An exposed leucine, flanked by an asparagine and a methionine, marks the site on human carcinoembryonic antigen-related cell adhesion molecule 8 (CEACAM8) where three helices of a 71-residue minibinder converge. Every structure and binding outcome here is computed, and none comes from an experiment.

Target sequence: GSSGSSGTAQLTIEAVPSNAAEGKEVLLLVHNLPQDPRGYNWYKGETVDANRRIIGYVISNQQITPGPAYSNRETIYPNASLLMRNVTRNDTGSYTLQVIKLNLMSEEVTGQFSVHPETPKPSISGPSSG

Starting binder: SEFEELLRRFLEATDQREKRELLDRIRRMISESEDKERLREVARRVLMEMLGELGFSERDVEEQIDNLFNQ

The predicted pose of the binder on its target:
Amino acid sequence: GSSGSSGTAQLTIEAVPSNAAEGKEVLLLVHNLPQDPRGYNWYKGETVDANRRIIGYVISNQQITPGPAYSNRETIYPNASLLMRNVTRNDTGSYTLQVIKLNLMSEEVTGQFSVHPETPKPSISGPSSG
Amino acid sequence: SEFEELLRRFLEATDQREKRELLDRIRRMISESEDKERLREVARRVLMEMLGELGFSERDVEEQIDNLFNQ
Repeated sequence: GSSGSSGTAQLTIEAVPSNAAEGKEVLLLVHNLPQDPRGYNWYKGETVDANRRIIGYVISNQQITPGPAYSNRETIYPNASLLMRNVTRNDTGSYTLQVIKLNLMSEEVTGQFSVHPETPKPSISGPSSG
Repeated sequence: SEFEELLRRFLEATDQREKRELLDRIRRMISESEDKERLREVARRVLMEMLGELGFSERDVEEQIDNLFNQ
């Protein structure tokens, strides 16, 4: 059997896709949530900054709480994952999830994705030909 | 107060080692206090302010307070 006890599974974010075309969607999938979370908050950037809070979720009553950085394109799910629709190049960057637990302890993890311009139509496939 | 200051620092901290250290200090203050009910009222006020803005209910706050003060 190959199922040895691995060490501690850590909270992580997976961006799907990690490099998206403008106008498309990005799903920030959350892996290894701690047991018994009490709420989630998503922030733009690498830190927990109240002025950059996008959206939160309170587990006890399933309340969704938009923050100052909410842009009406975001959907938060009960598993903490965040869907961002209609992305633009300004959305490129880092996103931080904070999971609030009992004893007011928390875990934070940062993920990132990039947004590129929609793929232009091919016009010339290489350098100009003589 | 020192208790209120520690609690606010704890709630704002994101470094896990720092949060654990602040929690330990807070629990020690609670354990050593001769007036735990006063500390409980301070905690309720601070948590209602800070967690309420995140959408947590009074019941959620009381659960956190109970956990903090009982264990």

That leucine is target L104, and binder F10, L11, L47 and Q64 gather around it. Each design below mutates the running best, which at first is the starting binder.

## Design 1: D60N/E63D

Does D60N/E63D improve on the running best? No, predicted binding declines sharply. Binder D60 originally hydrogen-bonds to target S60, while E63 forms a salt bridge with target R38 and rests against L102. The variant cannot be placed reliably. Removing one negative charge and shortening the other side chain may spoil the fit around the arginine.

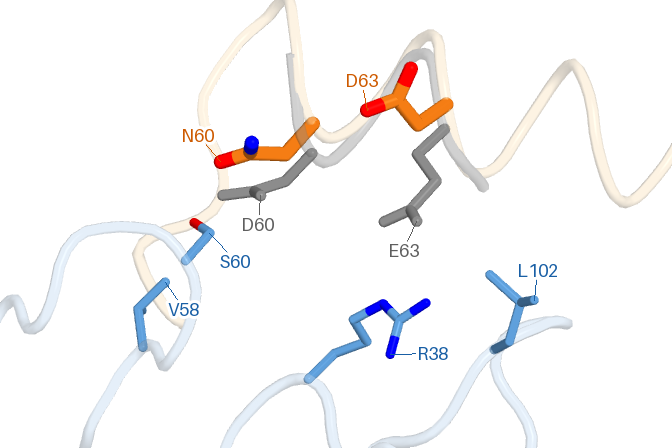
D60N/E63D laid onto the earlier pose near target R38, S60 and L102, with old side chains gray, new ones orange and target residues blue. Throughout, dashed lines are the polar contacts of just the one model drawn; the text counts only contacts that most of the models share.

## Design 2: F56N/D60A

Would you expect F56N/D60A to help the binder engage? No, it is predicted to hinder engagement greatly. Binder F56 reaches from a loop to cover target R38, G39, V58 and I100. A small, polar asparagine probably covers this patch poorly, and alanine lacks a side-chain group to bond with target S60. No dependable pose emerges.

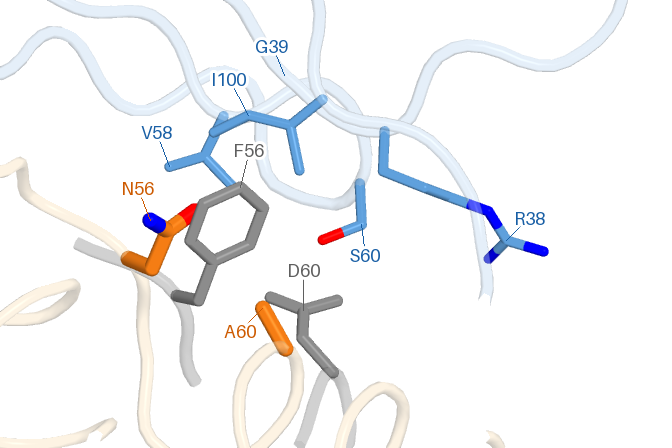
F56N/D60A beside target R38, G39, V58, S60 and I100.

## Design 3: K19S/L47V

Is binding stronger or weaker with K19S/L47V? Much weaker, in the prediction. Binder K19, on helix 2, lies against target M105, and binder L47, on helix 3, against target L104. The shorter replacements may fall short of this hydrophobic pair, though the variant's placement is too uncertain to tell.

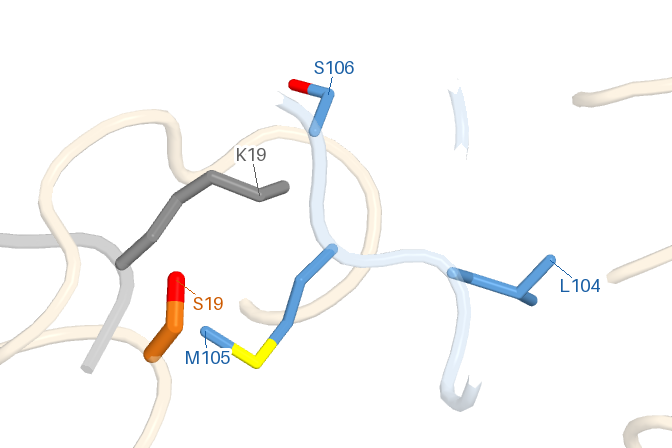
K19S beside target L104, M105 and S106.

## Design 4: F56E/E63D/L68F

Does F56E/E63D/L68F improve binding? No, computed binding falls steeply, with no convincing pose. Glutamate brings a charge to the position covering target V58 and I100, and aspartate shortens the reach toward target R38. Either could be costly. Binder L68 has no steady target contact to lose.

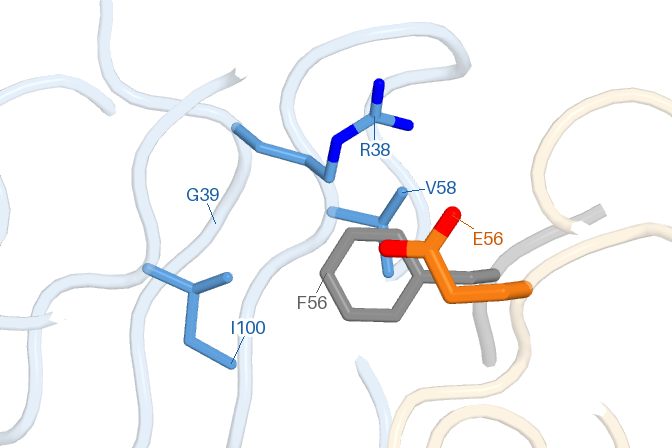
F56E beside target R38, G39, V58 and I100.

## Design 5: T14Y/R20W/L47M

Should T14Y/R20W/L47M help engagement? No, it is expected to hinder it. Binder T14 touches target V48 and E108, whereas tyrosine keeps V48, hydrogen-bonds to its backbone and gives up E108. Binder W20 packs against target M105, which arginine only grazes, and binder M47 still meets target L104. The contacts look reasonable and do not clearly explain the decline.

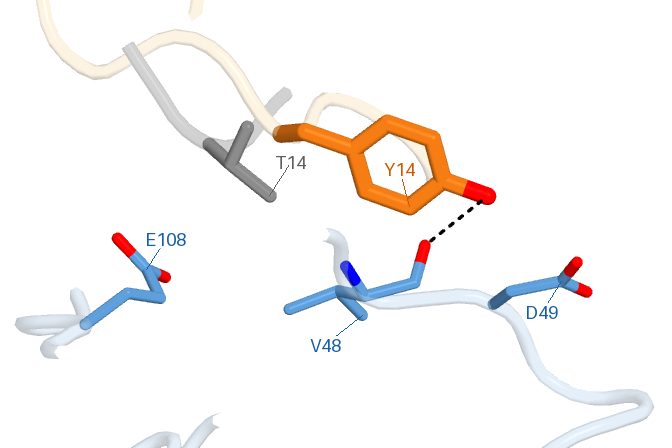
T14Y beside target V48, D49 and E108.

## Design 6: K19M/L68I

Stronger or weaker with K19M/L68I? Far weaker, as modelled, and without a reliable pose. Methionine might seem a natural replacement for lysine against target M105, and binder L68 makes no lasting contact. Lysine's charge may matter, or isoleucine may disturb helix 4, but the contacts leave this unresolved.

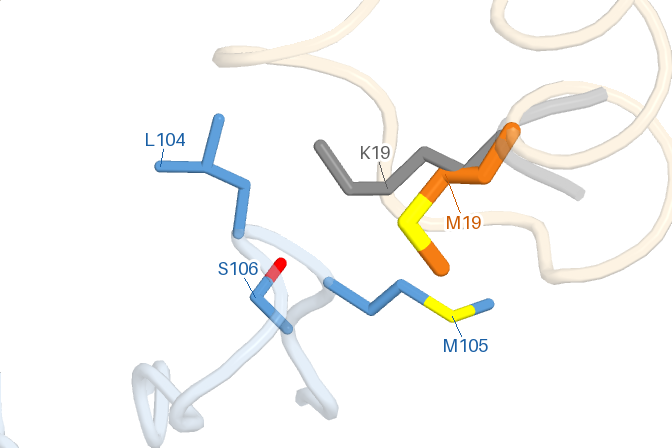
K19M beside target L104, M105 and S106.

## Design 7: R20L/Q64L/N67W

Does R20L/Q64L/N67W bind better than the running best? No, predicted binding drops heavily. Binder Q64 hydrogen-bonds to the backbone of target K101, N103 and L104. Leucine retains packing against target L102 and L104 but cannot make those bonds.

Binder position 67 shifts from target L102 to N103 and L104, and binder L20 settles against target M105. Elsewhere, binder Q16, L23 and E63 each lose a contact, so the cost may be widely spread.

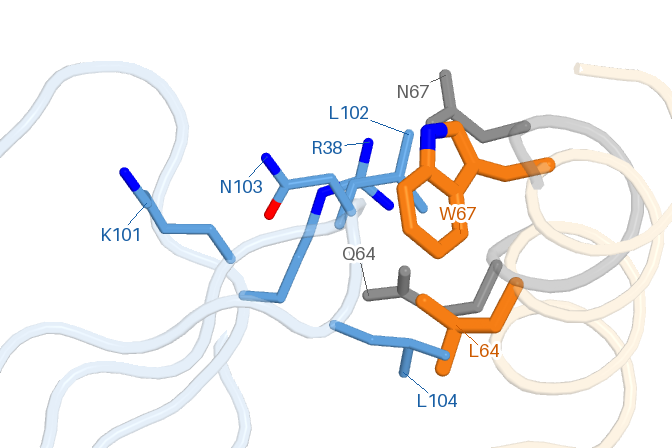
Q64L/N67W beside target R38 and K101 through L104.

## Design 8: S1D/E21R/Q64F

Would you expect S1D/E21R/Q64F to help? Yes, it is predicted to help, and all three mutations carry forward in the new running best. Binder F64 gives up glutamine's hydrogen bonds but reaches target R38 and I100 as well as L102 and L104, while binder E63 slips off target L102.

A broad ring plausibly suits these hydrophobic side chains and the arginine's stalk. Binder positions 1 and 21 have no steady target contact before or after, but their contribution cannot be separated out.

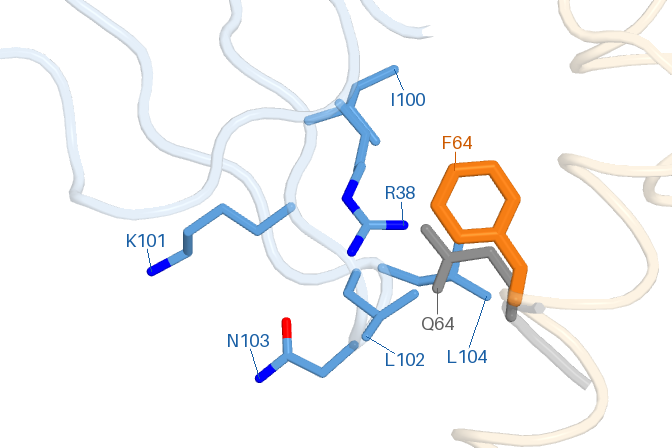
Q64F among target R38, I100, L102 and L104.

## Design 9: E53Q/F56I

Which word fits binding with E53Q/F56I, stronger or weaker? Weaker, by a large computed margin. Binder I56 leaves the patch that phenylalanine covers and meets target L104 instead. Binder position 53 exchanges a faint touch on target R53 for a backbone hydrogen bond to target N41. Although binder K19 and D60 gain polar contacts, L23, L47 and F64 lose packing, suggesting a less snug interface.

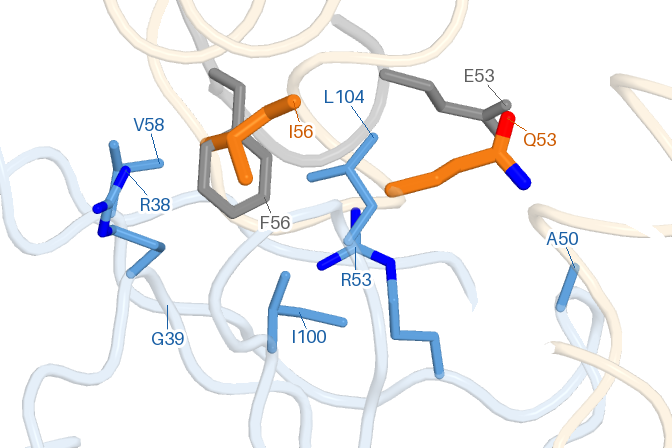
E53Q/F56I near target R38, R53, V58, I100 and L104.

## Design 10: A13S/N67H

Does A13S/N67H improve on the running best? Yes, predicted binding improves, and both mutations are kept. Binder H67 lies against target L102 and N103, as asparagine does by this stage. Binder S13 brushes target S106 but no longer E108, and binder E63 regains target L102. Histidine may fit this target loop better, but such small contact changes leave the cause uncertain.

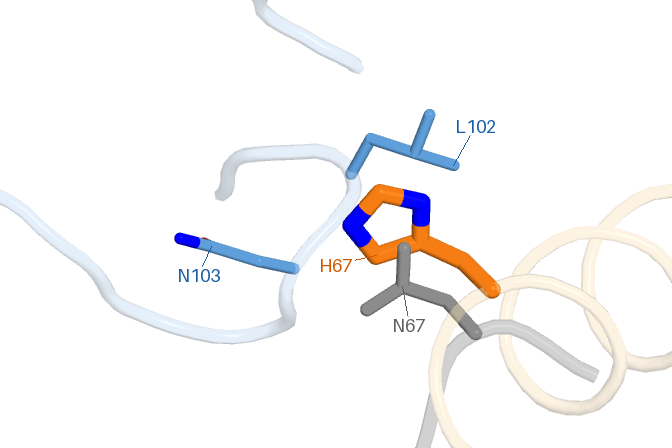
N67H beside target L102 and N103.

## Design 11: R20K/L51I/F64V

Should R20K/L51I/F64V help the binder engage? No, the prediction is a severe setback. Binder V64 keeps target L102 and L104 but misses R38, perhaps because it is too short. Binder K20 only skims target M105, and I51 loses a faint touch on target L104. New hydrogen bonds appear elsewhere, but binder T14, L47 and L54 all lose packing.

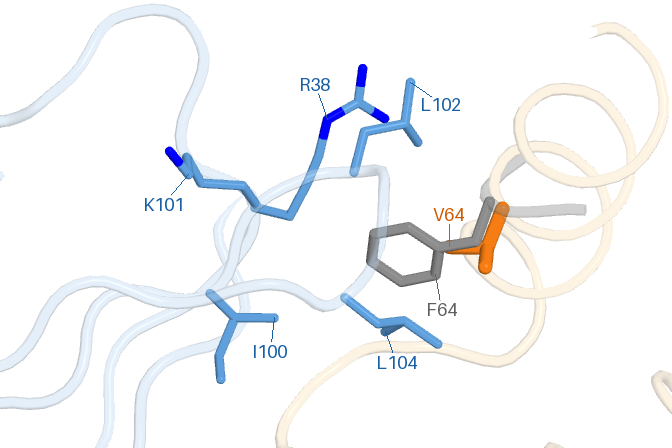
F64V among target R38, I100, L102 and L104.

## Design 12: Q16D/F64Y

Stronger or weaker with Q16D/F64Y? Much weaker, as computed. Binder Q16 hydrogen-bonds to target E108 and the backbone of S106. Aspartate makes neither bond, and its charge may be unwelcome near E108. Binder Y64 loses target R38, possibly because its hydroxyl displaces the ring. Binder L11, R20 and L23 also lose their hold on target L104 or M105.

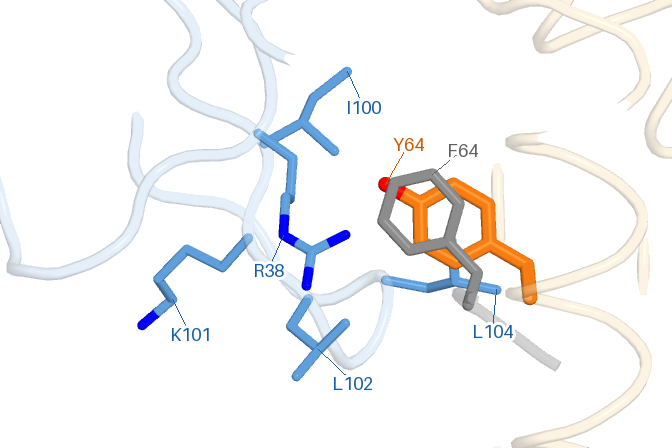
F64Y among target R38, I100, L102 and L104.

## Design 13: L54A/F56W/H67M

Does L54A/F56W/H67M improve binding? No, modelled binding declines greatly. Binder A54 loses leucine's packing against target R53 and its backbone hydrogen bond to T65. Binder W56 keeps target R38, V58 and I100 but not G39, while binder M67 leaves target L102 and N103. Any of these losses could contribute.

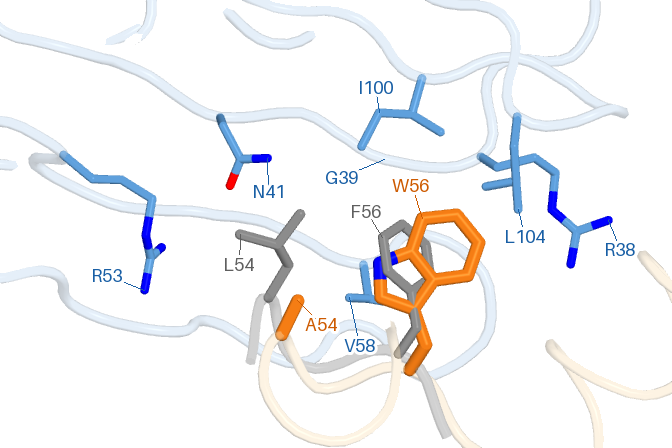
L54A/F56W near target R38, G39, R53, V58 and I100.

## Design 14: L51I/L54N

Would L51I/L54N help engagement? No, it is expected to hinder it badly. Binder N54 preserves the backbone bond to target T65 but packs against N41 instead of R53. Binder I51 grazes target L104, as leucine does. Position 54 may need hydrophobic bulk, or the beta-branched isoleucine may strain helix 3.

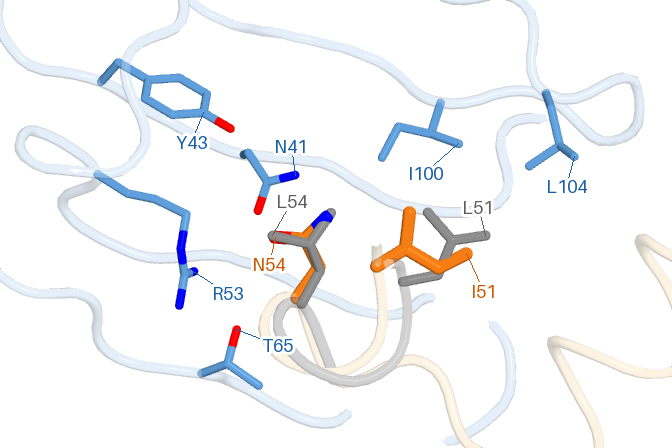
L51I/L54N near target N41, R53, T65 and L104.

## Design 15: Q16N/D60T/F64L

Is binding stronger or weaker with Q16N/D60T/F64L? Far weaker in the prediction, with no trustworthy pose. The mutations alter the binder's hydrogen-bonding partners for target S106, E108 and S60, and remove the ring against target R38. Shorter reach could be a problem at each position.

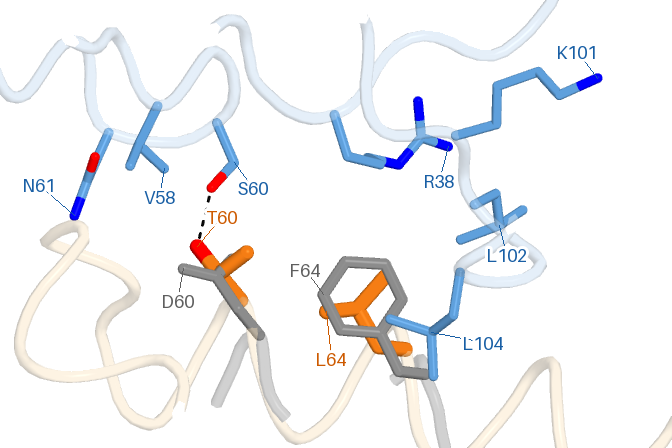
D60T/F64L near target R38, S60, L102 and L104.

## Design 16: K19H/D60T/E63D

Does K19H/D60T/E63D improve on the running best? No, predicted binding declines steeply, and the binder's placement becomes uncertain. The replaced side chains contact target M105, S60, R38 and L102. Aspartate may again be too short for the salt bridge, though E63D never appears alone.

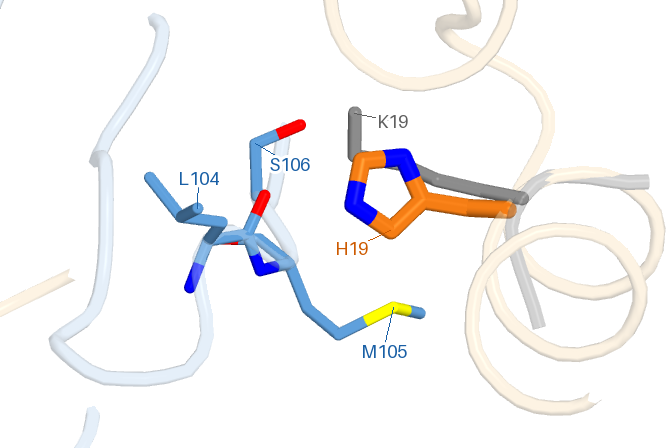
K19H laid onto the earlier pose beside target L104, M105 and S106.

## What the predictions favor

Design 10 is the overall best. It carries S1D/A13S/E21R/Q64F/N67H, has a confidently modelled interface and is predicted to bind far better than the start.

Final binder: DEFEELLRRFLESTDQREKRRLLDRIRRMISESEDKERLREVARRVLMEMLGELGFSERDVEEFIDHLFNQ

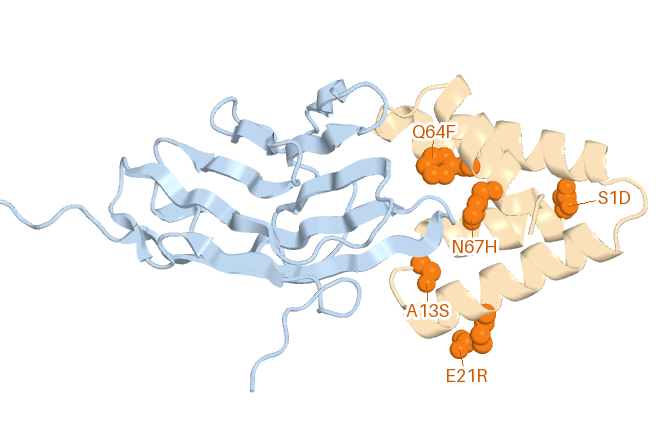
The final complex, with the target pale blue, the binder pale orange and side chains that differ from the start as orange spheres.

The predictions favor enclosing target L104 and M105 with binder F10, L11, L23 and L47 and the long side chains of K19 and R20. They also favor two binder phenylalanines: F56 over target R38, G39, V58 and I100, and F64 against target R38, L102 and L104. Binder L54 packs against target R53, and binder H67 against target L102 and N103.

Around this core, the preferred polar pairs are binder Q16 with target S106 and E108, binder D60 with target S60, and binder E63 with target R38.

Because every design combines mutations, single-position rules remain inferences. Still, the predictions argue against shortening binder Q16 or E63, neutralizing D60, replacing K19, L47 or L54, or exchanging either F56 or F64 for a smaller side chain or a bulkier aromatic one.